Nanobody edits against a Bacillaceae carbonic anhydrase

This site on a Bacillaceae carbonic anhydrase places a nonpolar helical patch beside acidic side chains and the polar backbone of a loop and strand. A binder must cover the nonpolar surface while finding partners for the polar groups it takes out of water. All structures and binding effects described here are computed, not measured.

Target sequence: MSNVVGSLTKKTIVISSINQDMQPLLPIITNRQEKDLLVLNSFGAVITQPYGCLIRNVILALYSENVDEIYLIGEKDRKVGSLDKEELLSKMKQAGVSQGTINTINYIDVVNHDVMDWLVGPSKVQDVMEKNKTFLKGHPFIPNDIPIHAYIADVDTGEYYSV

Starting nanobody (VHH) sequence: EVQLVESGGGVVQPGGSLRLSCVASRIDFSKNIFAWYRQTPGNQRDWLATILNPDKKRYADSVKGRFTVSRDNAKNTVYLQMNSLRPEDTALYYCRDQRYGYWGQGTLVTVSS

Folding the sequences together gives this model.
């Protein structure tokens, strides 16, 4: 937490889905004004790697802005970017991605995961939130004392709850 | 402890209108999301409308264009204006606090000729 003079407003990092219908919920769930949110979006609010671009942005924000907390906000029934492994694989092959290419990427173990599992992430939003917390809490560049809050929200009803 | 009290239900003819009210107490009203649901016997409660703030409202397809949700933060009250009522709108109507999940006791709306 920064020791900057008390006239400066604290910022909140929010990791949320790319579904634009989540945006009006973020200030309410965090109890912050929209201008004080640093929003990072991904498909399904998934963090797939501890050293990927999403985590890089979290780290940079923590040390360059007056950030005092992180929110993870997942979508109850994902409406955007909801593809299962077989559907995604079929579309990739239809577009010309060979099985040989997929096998090679898995063999060299670029993402420390089966590449299709890495692309899709966990199927249940509860598992996404728990895996995301693990990536943040275990990261050597992220301070241990930064509060991390996890919520699941329904974009239609506006219902949200902590996890 | 949050309390939600619905009122304004009654008997109305098809095509008529009613305005429901939900008064909330012991809650930071201006910072909470409120929603309306309805329930017919033997069924689960169906979501109808949600109000985030005066300018951000969501509606179920079944009521879109006929129902309007609004709020008055000074009175800690959420409203549901129901127009062009149909017999299938007959139900027990509930408001809900979407942050903590509290329900009111409900107010009965009967649409009959």
């Amino acid at each position: 937490m920064s020791n900057v003079v008390g006239s400066l407003t604290k910022k909140t990092i929010v990791i949320s889905s790319i579904n634009q219908d989540m945006q009006p919920l973020l200030p309410i769930i965090t109890n912050r004004q929209e201008k004080d949110l640093l929003v990072l979006n991904s498909f399904g609010a998934v963090i797939t790697q501890p050293y990927g671009c999403l985590i890089r942005n979290v780290i940079l924000a923590l040390y360059s802005e007056n950030v005092d907390e992180i929110y993870l906000i997942g979508e109850k029934d994902r409406k955007v970017g909801s593809l299962d492994k077989e559907e995604l694989l079929s579309k990739m092959k239809q577009a010309g991605v060979s099985q040989g290419t997929i096998n090679t990427i898995n063999y060299i173990d670029v993402v420390n995961h089966d590449v299709m599992d890495w692309l899709v992430g966990p199927s249940k939003v509860q598992d996404v939130m728990e895996k995301n917390k693990t990536f943040l809490k275990g990261h050597p560049f992220i301070p241990n004392d930064i509060p991390i809050h996890a919520y699941i929200a329904d974009v239609d009803t506006g219902e949200y709850y902590s996890v | 402890e949050v309390q939600l009290v619905e009122s304004g239900g009654g008997v109305v003819q098809p095509g008529g209108s009613l305005r429901l009210s939900c008064v909330a107490s012991r809650i930071d009203f201006s910072k909470n999301i409120f929603a309306w649901y309805r329930q017919t016997p033997g069924n689960q409660r169906d979501w109808l409308a949600t109000i985030l703030n005066p300018d951000k409202k969501r509606y179920a397809d079944s009521v879109k264009g006929r129902f309007t949700v609004s709020r008055d933060n000074a009175k800690n009250t959420v409203y549901l204006q129901m127009n062009s009522l149909r017999p299938e709108d007959t139900a027990l109507y509930y408001c809900r606090d979407q942050r903590y999940g509290y329900w009111g006791q409900g107010t009965l709306v009967t649409v009959s000729s």

Numbering is sequential along each chain and follows no antibody scheme. Edits are always in the binder, and each candidate is compared with its parent, the best design so far.

At the start, the binder's I33 (CDR1) and L52 (CDR2) cover the target's helical patch of P24, L25 and I28. Framework W47, with T50 and R58 of CDR2, meets the target's V155–T157 loop. In CDR3, R96, Q98 and R99 lie along the target's G158–Y160 strand.

Candidate 1. K31L/Q98Y is predicted to render the binder much less potent at binding the target. In the parent, K31 of CDR1 only grazes target I28 and N31, while Q98 hydrogen-bonds to the backbone of target T157 and rests on G158 and E159. The candidate has no reliable pose. A rigid phenol may fit poorly where the flexible amide sat, but the two edits cannot be separated here.

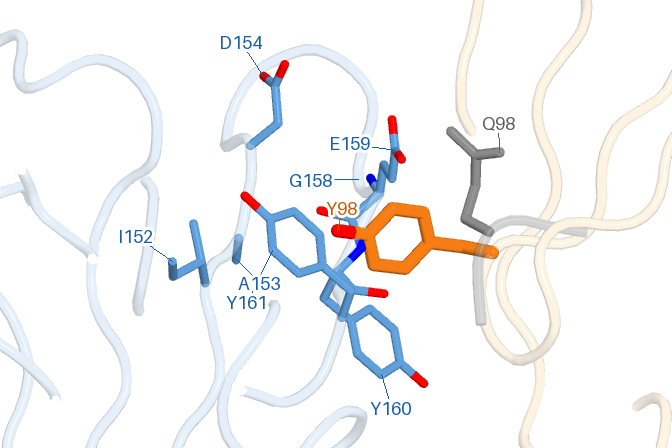
Q98Y laid onto the parent's pose near target G158, E159 and Y160, with the old side chain gray, the new one orange and target residues blue. Throughout, dashed lines are the polar contacts of just the one model drawn; only those that persist from model to model count as bonds in the text.

Candidate 2. The binder bearing R58K/Q98M underperforms the parent by a wide margin in the model. The parent's R58 forms a salt bridge with target D21, hydrogen-bonds to the V155 backbone and lies against D156. Lysine keeps the charge, whereas methionine at 98 cannot donate a hydrogen bond to the target's T157 backbone. That loss may matter, though no dependable pose emerges to confirm it.

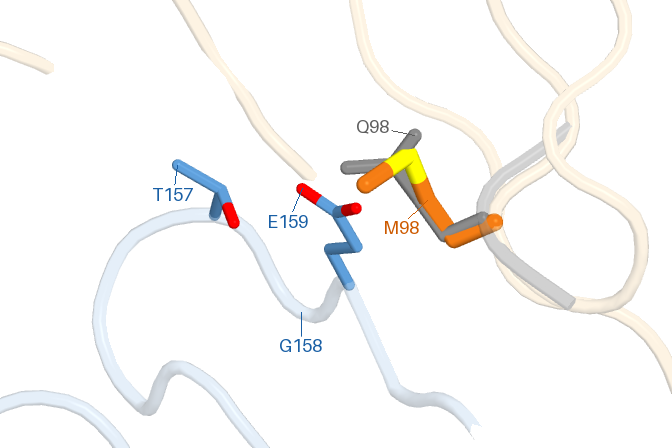
Q98M laid onto the parent's pose beside target T157, G158 and E159.

Candidate 3. Predicted binding to the target, given Q98N, drops. Asparagine keeps the amide but is one methylene shorter, and the model no longer places the binder with confidence. The likely inference is that position 98 needs reach as well as polarity to meet the target's T157 backbone.

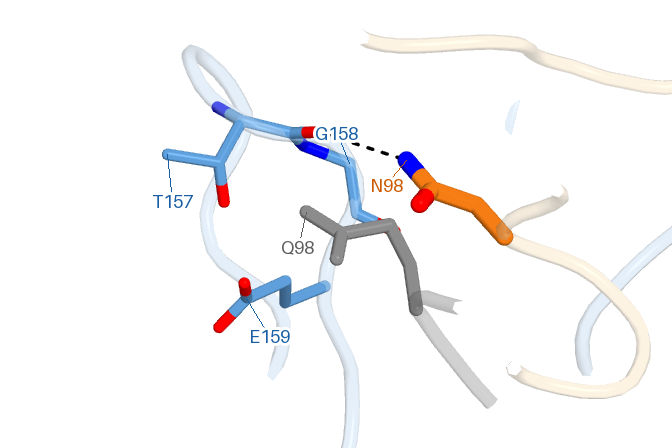
Q98N beside target T157, G158 and E159.

Candidate 4. Per the model, K31W/I33K probably lowers affinity for the target sharply. The parent's I33 nestles against target I28, G158 and Y160. Lysine brings a charge to this largely nonpolar contact, and tryptophan adds bulk at the rim. Either could be responsible, and the new contacts are unresolved.

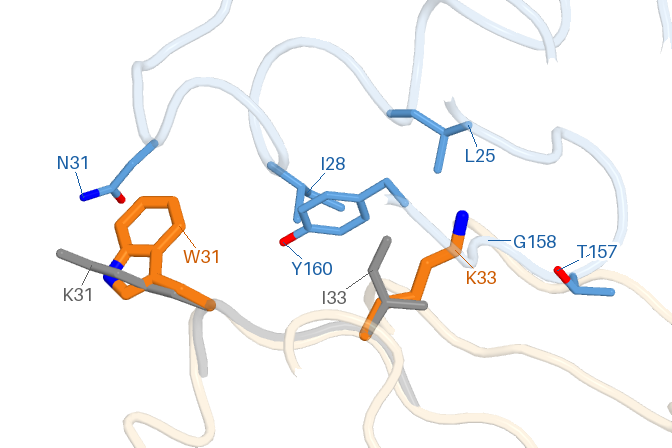
K31W/I33K laid onto the parent's pose near target L25, I28, N31 and Y160.

Candidate 5. K31Y/A35L renders the binder far less potent in the prediction. Both CDR1 positions make only glancing contact in the parent, K31 with target I28 and N31, and A35 with T157. Both side chains gain bulk, and no credible pose results. A light contact need not mean that there is room to fill.

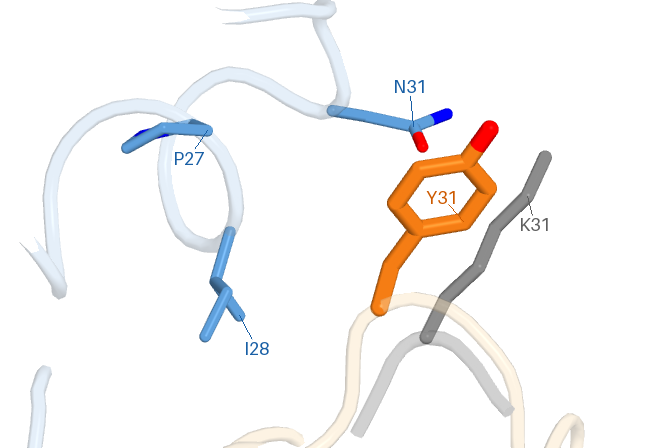
K31Y laid onto the parent's pose near target P27, I28 and N31.

Candidate 6. The binder bearing K31H/R58Y is predicted to fall well short of the parent, and its placement is uncertain. Tyrosine cannot replace the salt bridge between R58 and target D21, and leaves the nearby D156 without that positive neighbour. Lost charge pairing is a plausible cause, although histidine at 31 may contribute.

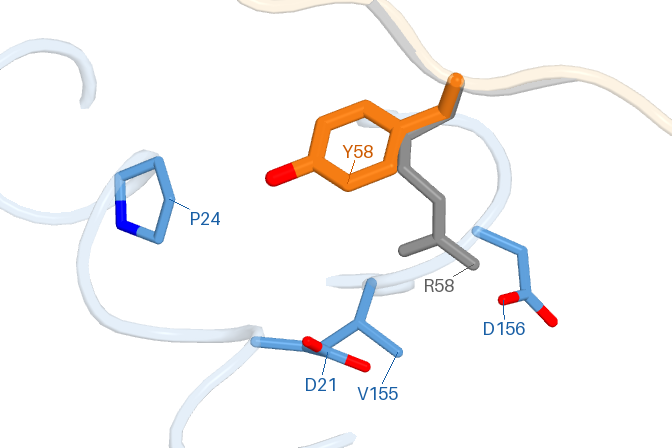
R58Y laid onto the parent's pose near target D21, V155 and D156.

Candidate 7. With I33V/R96F, computed binding drops steeply. Valine shortens the side chain that meets target I28, G158 and Y160. Phenylalanine removes R96's salt bridge with target E159 and offers the carboxylate a nonpolar ring instead. No pose is trustworthy, and the share of each edit is unknown.

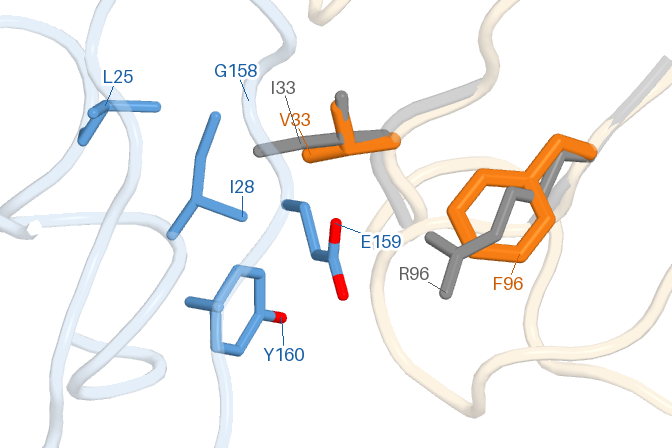
I33V/R96F laid onto the parent's pose near target I28, E159 and Y160.

Candidate 8. Per the model, R96N probably lowers affinity greatly. Asparagine is polar, but lacks the charge and length with which arginine pairs with and lies along target E159. The binder loses its defined pose from this edit alone, suggesting that the parent relies on a long cation here.

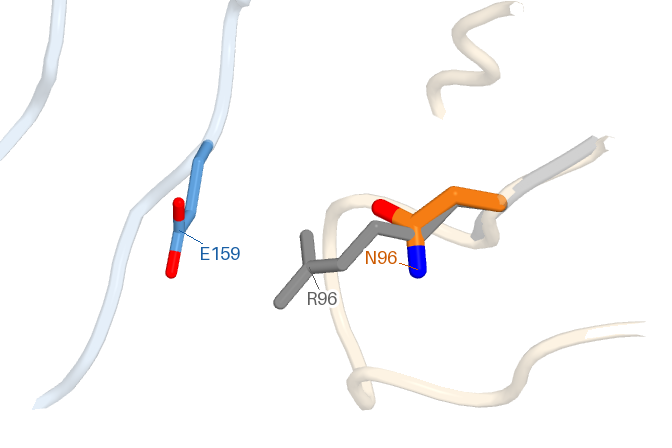
R96N laid onto the parent's pose beside target E159.

Candidate 9. I33Q is expected to render the binder much less potent. It replaces the branched hydrocarbon lying against target I28, G158 and Y160 with an amide, and the complex is no longer well defined. This surface probably repays the dehydration of a polar group poorly, which would also fit the lysine of candidate 4.

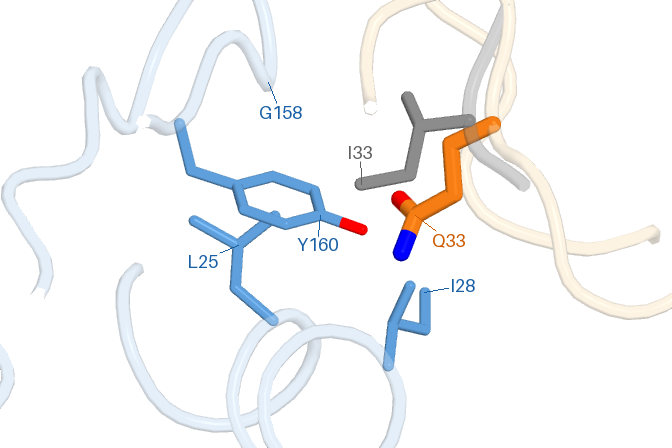
I33Q laid onto the parent's pose near target L25, I28, G158 and Y160.

Candidate 10. The binder bearing T50V heavily underperforms the parent in the model. T50 both touches target T157 and hydrogen-bonds to its backbone. Valine has nearly the same shape, with a methyl in place of the hydroxyl, yet gives no reliable pose. The hydrogen bond therefore appears to be what this position needs.

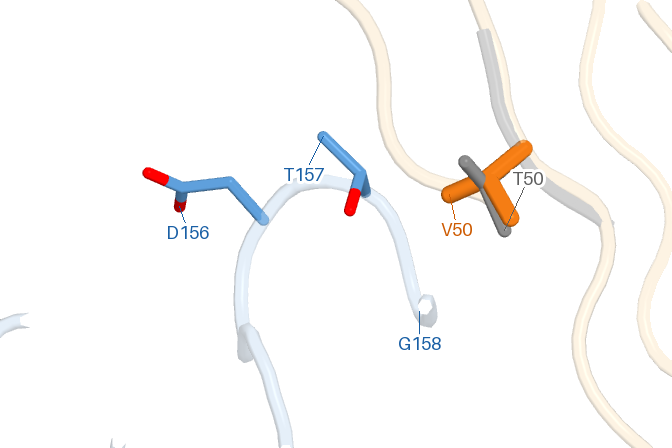
T50V laid onto the parent's pose near target D156, T157 and G158.

Candidate 11. Predicted binding, given R58K, rises substantially. Lysine gives up arginine's hydrogen bond to the target's V155 backbone, but keeps the D21 salt bridge and adds one with D156, against which it still rests. Elsewhere, binder K56 now pairs with target D21 and hydrogen-bonds to the Q20 backbone, and R99 settles against target I28. The compact ammonium group seems to fit between the aspartates better than a guanidinium. The result also points to Q98M as the liability in candidate 2. R58K is carried forward.

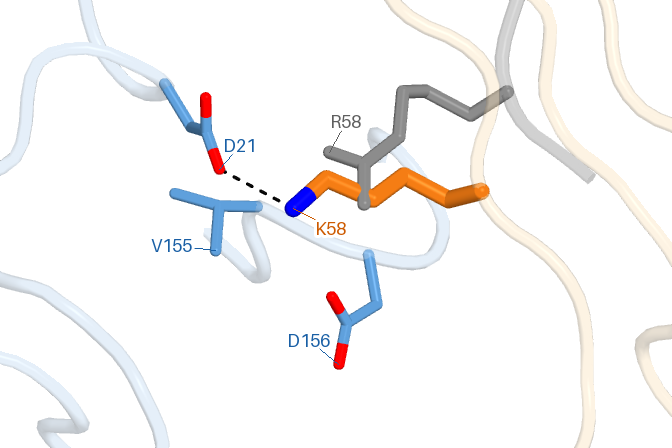
R58K beside target D21, V155 and D156.

Candidate 12. Per the model, K31R/T50V probably lowers affinity markedly. In the new parent, T50 hydrogen-bonds to the backbone of target D156 as well as T157, while K31 only brushes I28. The candidate has no dependable pose. Since T50V alone was costly in candidate 10, the missing hydroxyl could explain this outcome, leaving arginine at 31 unjudged.

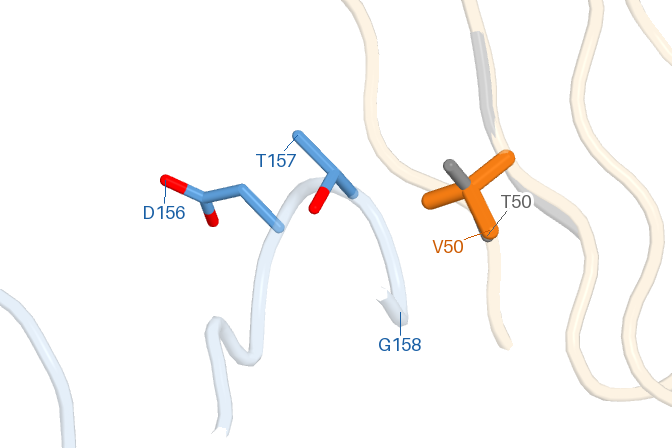
T50V laid onto the parent's pose beside target D156, T157 and G158.

Candidate 13. N32P/I33F/Q98F renders the binder far less potent in the prediction. In this parent, N32 skims target I28, I33 rests on P24 and L25, and Q98 still bonds to the T157 backbone. Proline constrains CDR1, a ring enlarges position 33, and another removes the amide at 98. Any of these could account for the unsettled pose.

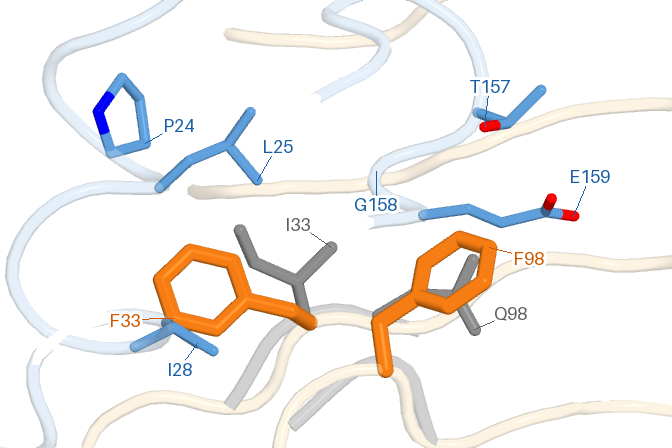
I33F/Q98F laid onto the parent's pose near target P24, L25, T157 and G158.

Candidate 14. The binder bearing Q98Y is predicted to underperform the parent badly, and cannot be placed reliably. This isolates an edit from candidate 1, though on a different parent. Tyrosine has a hydroxyl, but probably cannot present it to the target's T157 backbone while fitting over G158. The asparagine, methionine and phenylalanine candidates are also consistent with a need for glutamine's particular reach and polarity.

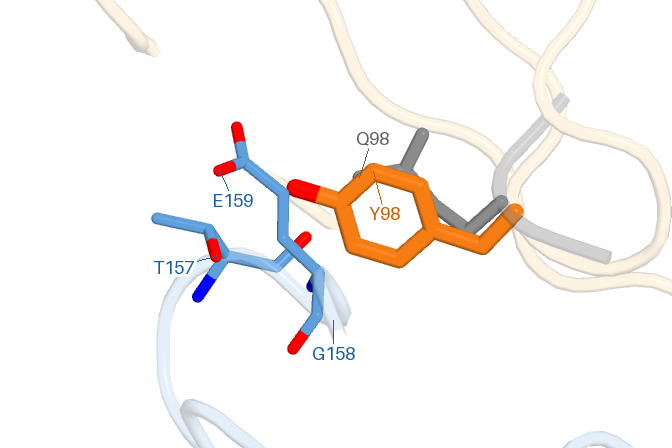
Q98Y laid onto the parent's pose beside target T157, G158 and E159.

Candidate 15. Modelled binding, given K31A/N32D, rises. Both positions just graze target I28 before and after, so the contacts do not explain the gain. The pair trims a long side chain and makes CDR1 more negative, which might affect the loop's conformation, but neither edit is tested alone. Both are carried forward.

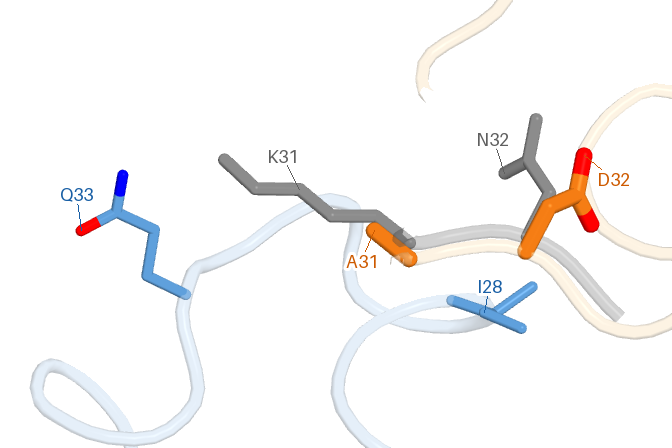
K31A/N32D near target I28 and Q33.

Candidate 16. Per the model, D32V/R99I probably lowers affinity by a large amount. D32 is peripheral, but R99 lies on target I28, hydrogen-bonds to target N31 and uses its own backbone to bond to Y160. Isoleucine keeps nonpolar surface while losing the reach and polar tip. That may be the cause, although valine at 32 could contribute and the new pose is uncertain.

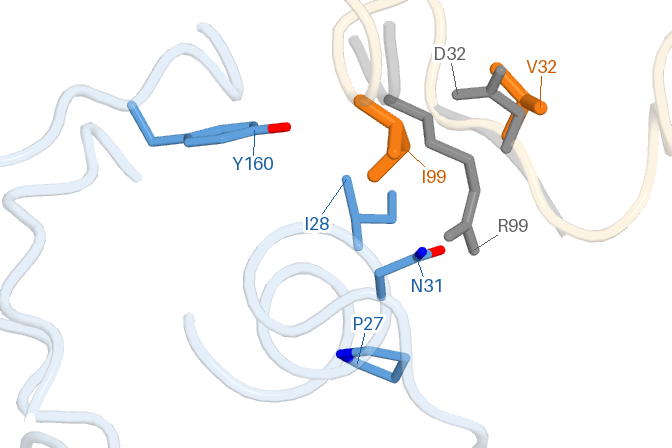
D32V/R99I laid onto the parent's pose near target P27, I28, N31 and Y160.

Candidate 17. A31S/L52F/G101Q is predicted to render the binder more potent. In the parent, L52 only skims target D21, P24, L25 and V155, whereas F52 sits firmly on P24, L25 and G158. Q101 in CDR3 hydrogen-bonds to the target's Y160 backbone, where glycine made no steady contact. S31 remains marginal. Elsewhere, the Q98 backbone bonds to target Y160 and R99 to the P27 backbone, while I33 leaves P24, and T50 and K56 lose their backbone bonds to target D156 and Q20, respectively. Fuller nonpolar coverage and added strand bonding plausibly outweigh these losses, though no edit is isolated. All three are carried forward.

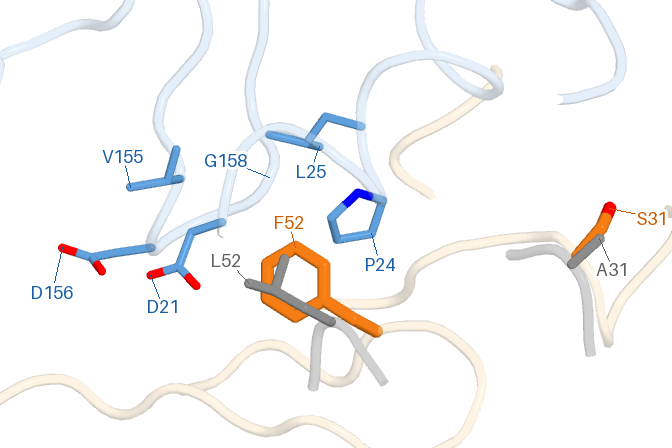
A31S/L52F, with target P24, L25 and G158 among the residues drawn.

Candidate 18. The binder bearing F52R/R99N falls far behind the parent in the model. Arginine puts a charge where the ring covers target P24, L25 and G158. Asparagine is probably too short to span target P27, I28 and N31 as R99 does. With no reliable pose, either or both may be responsible.

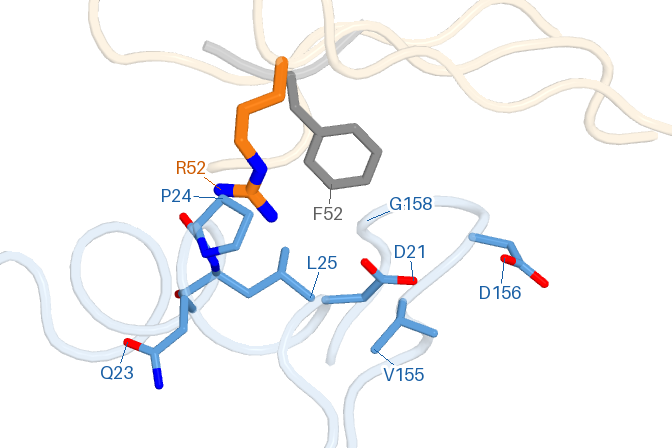
F52R laid onto the parent's pose near target D21, P24, L25 and G158.

The best design overall is candidate 17, which differs from the start by K31S/N32D/L52F/R58K/G101Q. It is predicted to bind far better than the start, with a confidently modelled interface.

Final sequence: EVQLVESGGGVVQPGGSLRLSCVASRIDFSSDIFAWYRQTPGNQRDWLATIFNPDKKKYADSVKGRFTVSRDNAKNTVYLQMNSLRPEDTALYYCRDQRYQYWGQGTLVTVSS

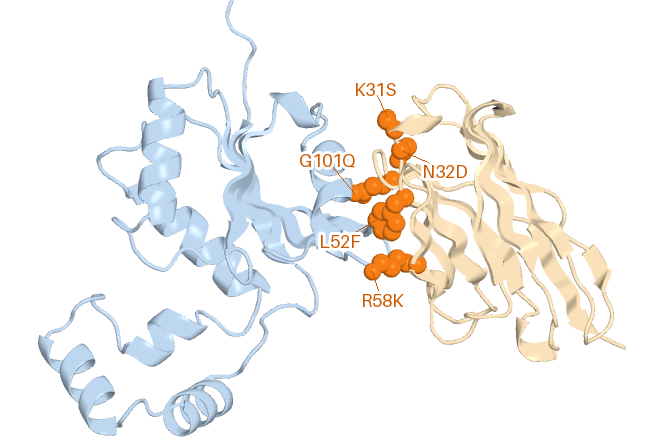
The whole final complex, with the target pale blue, the binder pale orange and side chains that differ from the start as orange spheres.

The predictions favor nonpolar cover for the target's helical patch, with isoleucine at binder position 33 on I28 and phenylalanine at 52 on P24 and L25, while framework W47 rests on D156 and T157. At the target's acidic corner they favor lysine at 58, bridging D21 and D156, supported by K56. The target's backbone calls for well-placed polar groups: threonine at 50 and glutamine at 98 for T157, and glutamine at 101 for Y160. Arginine at 99 spans target P27, I28 and N31. Arginine at 96 is also worth keeping, since both candidates replacing it fare poorly, although in the final model target E159 is met by framework Y37. The support for positions 52, 99 and 101 comes from contacts and combined edits only.

The predictions disfavor removing the hydroxyl at 50, shortening the side chain at 98 or making it aromatic or nonpolar, and placing polar groups at 33. More tentatively, they argue against a charge at 52, loss of charge at 58, shorter residues at 99 and bulky ones at 31.